Researcher: The target is a response regulator from Nitrospina: MDILLIDQESEVLDLLENLIRFASPEGNGWSIQKTNKPEDAVQLALQNGFDLVVMDPRFSEKWGLPLIKTIREVRPRTTVIVLCNCGSDLCSLYCRDRYREFGVNHHVDKTKGLLGIPGMVRDCQRNAAVC

The starting minibinder is: SLGREQAKQFIKKINEMDDPKLALSLFKSFMKFLKKQGIELTKEEDQEVVKAVLKKVFPEMLDELKDFVKKTYGGKGSLESVLKLVDKNAKEIN

Modeller: Every structure and binding effect here is a model's prediction, not an experimental result.

Researcher: What do the binder swaps Q6->E and K36->Y do?

Modeller: The candidate is predicted to bind far worse than the start. In helix 1, Q6 hydrogen-bonds to the backbone of target T111, and in helix 2, K36 lies against target E9 and E11. The candidate has no reliable pose, so its contacts are unknown, but removing a positive charge beside two glutamates may be costly.

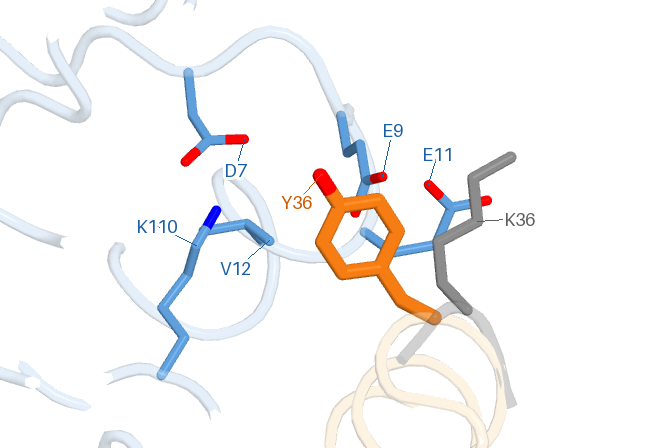
K36->Y, overlaid on the earlier pose near target E9 and E11, with the old side chain gray, the new one orange and target residues blue. Only one of the repeated predictions is pictured each time, with dashes for its possible hydrogen bonds; the discussion ignores those that don't recur across predictions.

Researcher: And F33->Y with K36->L, both in helix 2?

Modeller: Computed binding drops sharply, again without a dependable pose. The original F33 rests on a hydrophobic patch of target V12, L15 and L114. Both candidates remove K36, which casts suspicion on that loss without isolating it.

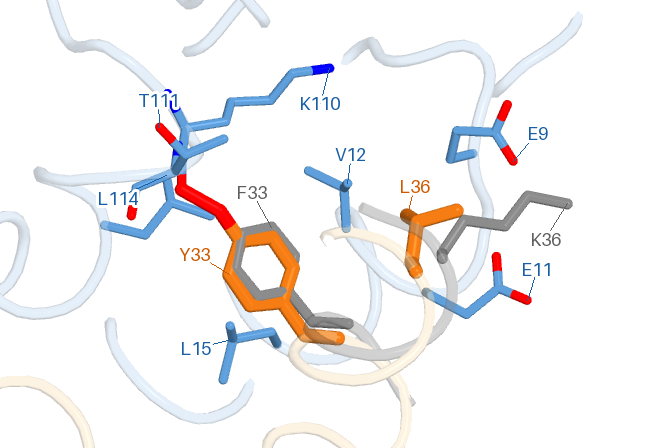
F33->Y and K36->L among target E9, E11, V12, L15 and L114.

Researcher: How about M17->V, in a loop, and L22->K, in helix 2?

Modeller: Predicted affinity is much higher, and this becomes the running best. Both positions touch target F22 before and after, lysine presumably through its long carbon stem. Binder F30 gains contact with target L115, while binder S25 loses one hydrogen bond to target N18. These small shifts don't readily explain so large a gain.

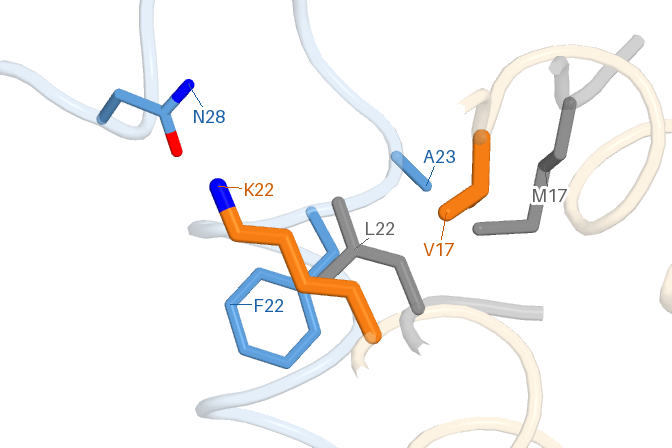
L22->K and M17->V near target F22, A23 and N28.

Researcher: From there, what about L2->E and I39->K?

Modeller: That pair underperforms badly in silico. Position 2, in helix 1, still touches target K112, while loop position 39 trades packing on target T111 for a hydrogen bond to its backbone. Two hydrophobic side chains become charged, and shielding those charges from water may cost more than the bond repays.

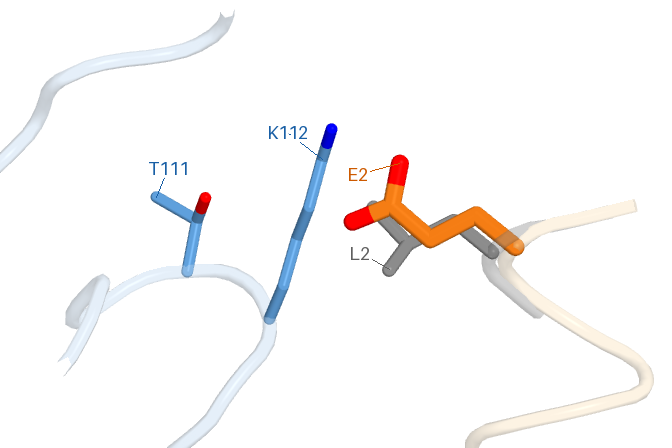
L2->E beside target T111 and K112.

Researcher: What happens with Q9->R and K22->I?

Modeller: Computed binding goes down steeply, and no credible pose emerges. In the running best, helix 1's Q9 leans on target L115, and K22 touches target F22 and hydrogen-bonds to target N28. Arginine may suit that leucine poorly, and isoleucine cannot make the bond, but the two effects can't be separated.

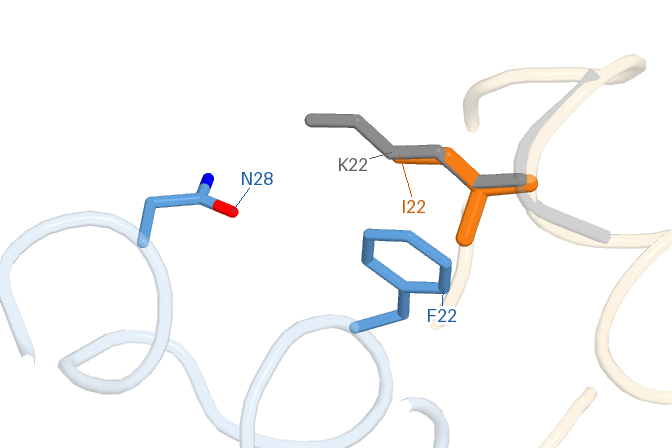
K22->I, overlaid on the earlier pose beside target F22 and N28.

Researcher: And K13->I in helix 1, with Q37->K in helix 2?

Modeller: This candidate is predicted to bind better and takes over as the running best. K13 sits on target L19 and A23, close to the like charge of target R122. Isoleucine keeps that packing, adds target L115 and removes the repulsion. Position 37 exchanges hydrogen bonds to target E9 and T111 for a salt bridge with E9, though near positive target K110. Either swap could supply the gain. Binder V17, meanwhile, slips away from target F22.

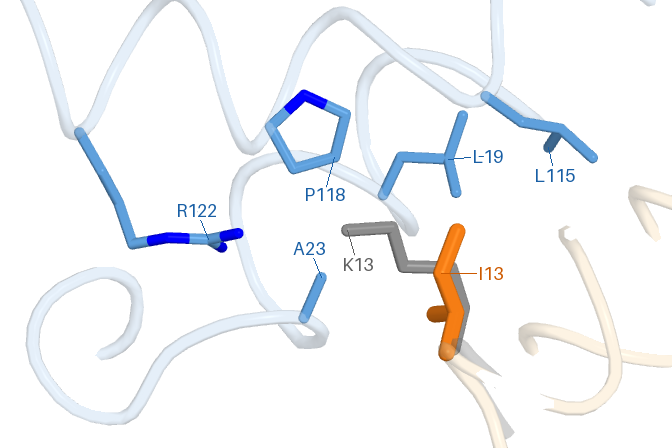
K13->I among target L19, A23, L115 and R122.

Researcher: What does V17->M do alongside E80->A?

Modeller: Predicted affinity is about unchanged, so the running best stays. The longer methionine reaches target F22, which valine now only grazes. Position 80, in helix 5, has no lasting target contact with either side chain.

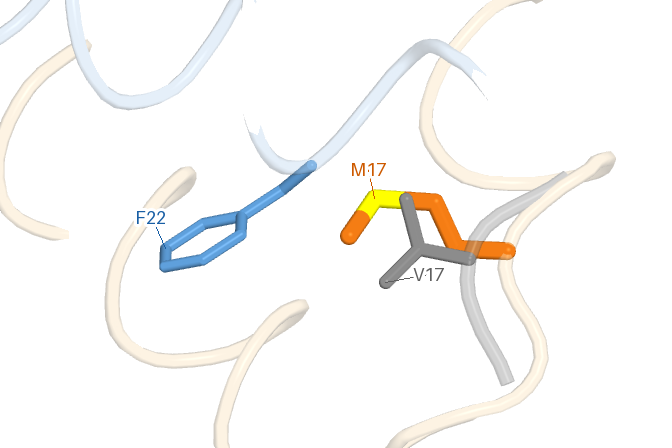
V17->M next to target F22.

Researcher: And V17->M with F58->D?

Modeller: Computed binding again holds level. Methionine regains target F22, and loop position 58 makes no stable contact before or after. Together, these two candidates suggest that extra packing from position 17 adds little.

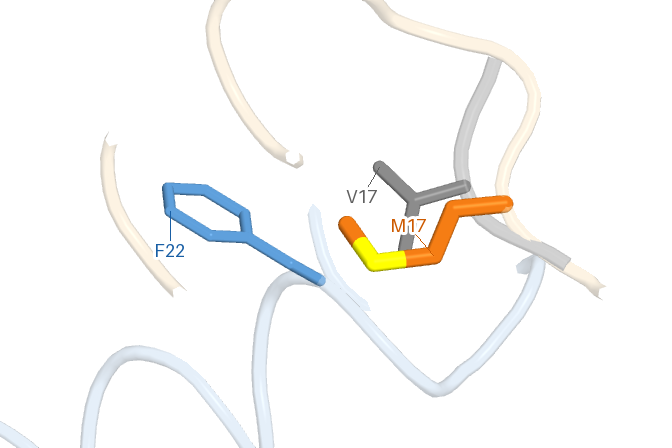
V17->M with target F22 shown.

Researcher: How do the smaller side chains of Q9->A and F33->V fare?

Modeller: They perform much like the running best in silico. Alanine still touches target L115. Valine keeps target L15 and adds E11, but loses V12, T111 and L114. Apparently the large ring is dispensable in this pairing.

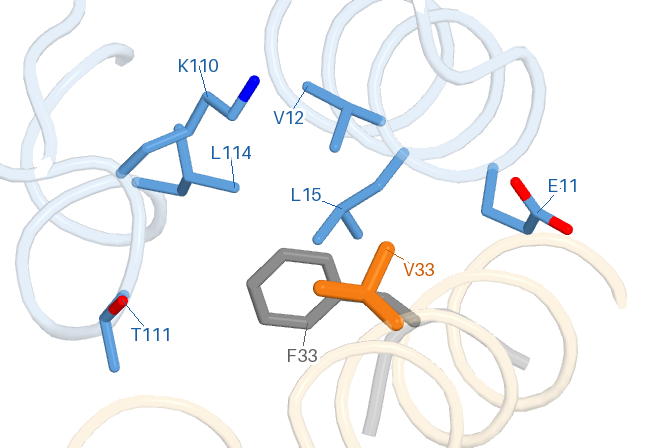
F33->V near target E11, V12, L15, T111 and L114.

Researcher: What about Q6->E with I39->M?

Modeller: The candidate is predicted to bind about as well. Position 6 exchanges its hydrogen bond, now to the backbone of target K112, for a salt bridge with that lysine. Methionine packs on target T111 as isoleucine does. Tolerance of Q6->E here points toward K36->Y as the first candidate's problem, although the surrounding sequence differs.

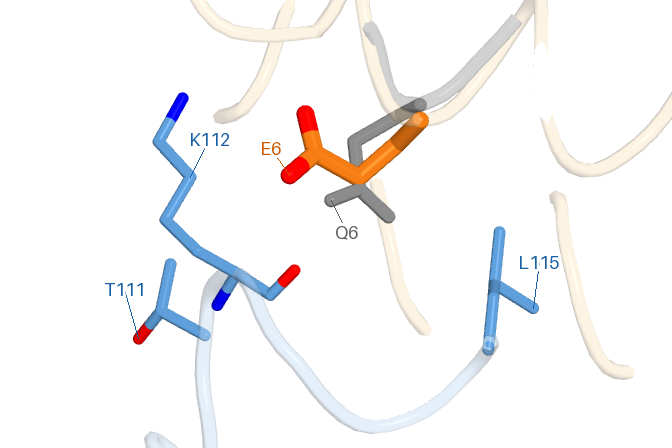
Q6->E near target T111, K112 and L115.

Researcher: And K22->F with F30->H, both in helix 2?

Modeller: Computed binding hardly moves. The new phenylalanine gives up the hydrogen bond to target N28 and spreads across target N18, R21 and F22. Histidine keeps target L115 and adds L15, while binder L26 loses target L19. The gains and losses may cancel.

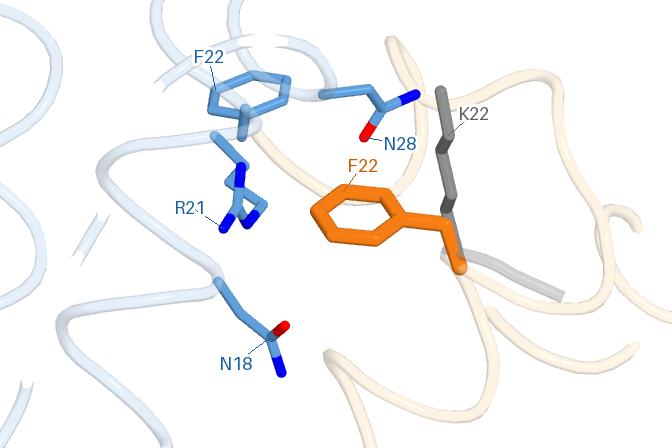
K22->F among target N18, R21, F22 and N28.

Researcher: What comes of Q9->E and F33->Y?

Modeller: Predicted affinity stays about the same. The glutamate still touches target L115. Tyrosine keeps target V12, L15 and L114, and hydrogen-bonds to the backbone of target K110 and T111. Since tyrosine fits here, K36->L looks the likelier cause of the second candidate's drop.

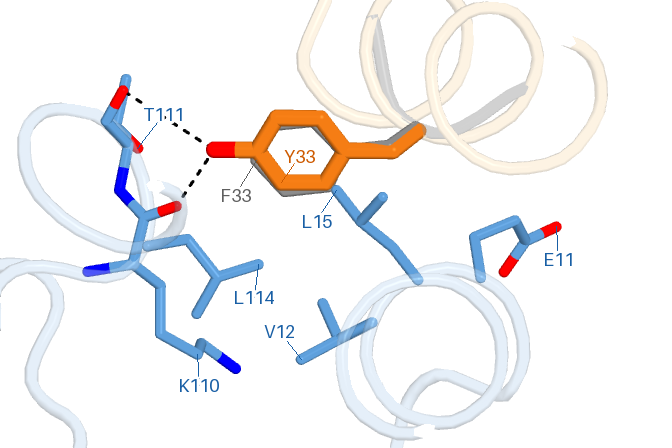
F33->Y near target V12, L15, K110, T111 and L114.

Researcher: And F33->I with K37->L?

Modeller: This one is predicted to bind much worse. Isoleucine touches target E11, V12 and L15 but loses T111 and L114. Leucine forfeits the salt bridge to target E9 and only brushes N85, K110 and T111, though binder K36 now pairs with E9. Because valine is tolerated at 33, the cause may be leucine's poor contact, or both positions loosening together.

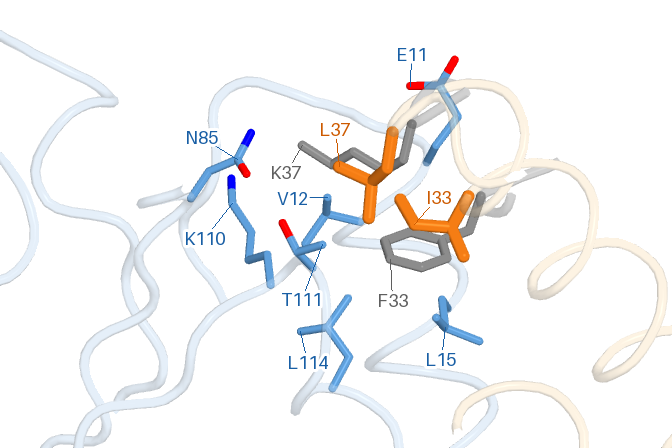
F33->I and K37->L near target V12, L15, N85, K110 and T111.

Researcher: How about S29->K, also in helix 2, with K37->Y?

Modeller: In silico, it roughly matches the running best. Lysine at 29 keeps target D14 and L15, and packs on N18 where serine makes a hydrogen bond. Binder S25 gains a bond to that asparagine. Tyrosine loses the salt bridge but covers target V12, N85 and T111 and hydrogen-bonds to K110, which may compensate.

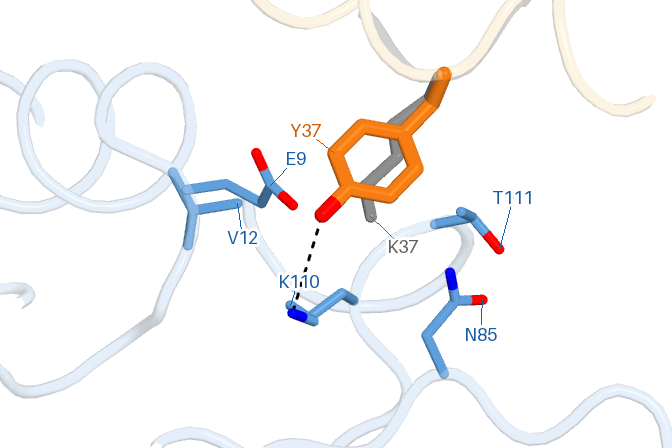
K37->Y among target E9, V12, N85, K110 and T111.

Researcher: What do K22->M and S29->M give?

Modeller: Predicted affinity is far lower. Both methionines keep the existing packing, but the hydrogen bonds from 22 to target N28 and from 29 to target N18 disappear. Binder S25 also loses its backbone bond to N18, and binder I39 leaves target T111. Other candidates tolerate losing the bond at 22 or at 29, so the combined loss may be what matters.

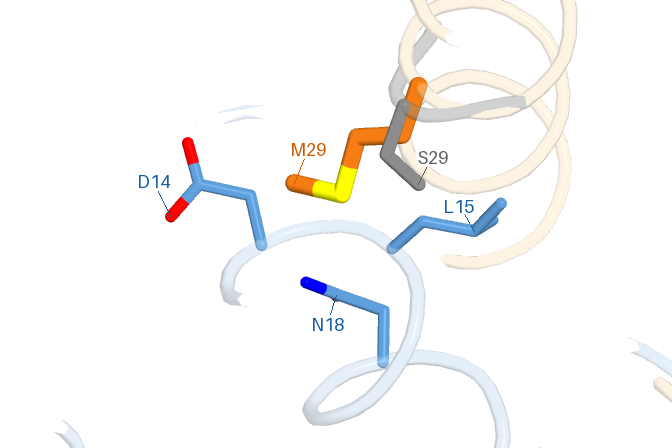
S29->M beside target D14, L15 and N18.

Researcher: And K22->L with K37->F?

Modeller: Computed binding is essentially unchanged. Leucine touches target N18 and F22 without the bond to N28. Phenylalanine replaces the salt bridge with packing on target V12, K110 and T111. Neither lysine appears indispensable, at least when they are replaced this way.

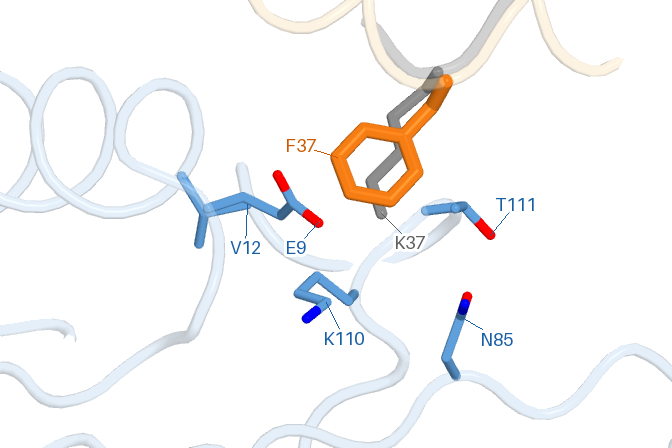
K37->F near target E9, V12, N85, K110 and T111.

Researcher: Which design is best overall?

Modeller: The one carrying K13->I, M17->V, L22->K and Q37->K. It has a confident modelled interface and is predicted to bind far better than the start: SLGREQAKQFIKIINEVDDPKKALSLFKSFMKFLKKKGIELTKEEDQEVVKAVLKKVFPEMLDELKDFVKKTYGGKGSLESVLKLVDKNAKEIN

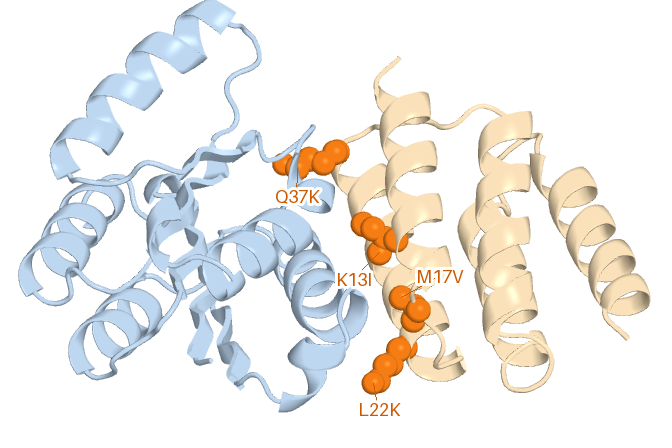
The final complex, with the target pale blue, the binder pale orange and side chains changed from the start as orange spheres.

Researcher: What does this target want from a binder?

Modeller: Every swap comes paired, so single preferences are inferences. The predictions favor hydrophobic cover from the first two helices: binder I13 on target L19, A23 and L115, binder L26 on L19, binder F30 on L115, and binder F33 on V12, L15 and L114. Tyrosine or valine can also serve at 33.

Around that core, they favor keeping binder K36 beside target E9 and E11, and a lysine or aromatic ring at 37. Position 22 needs to pack on target F22, as lysine, leucine and phenylalanine all can. Binder S25 and S29 supply hydrogen bonds to target N18, and binder Q6 reaches the target loop at K112.

The predictions discourage replacing K36 with leucine or tyrosine, charging positions 2 and 39 together, and possibly placing a positive charge near target R122. They also disfavor Q9->R with K22->I, F33->I with K37->L, and shedding the hydrogen bonds to target N18 and N28 at once.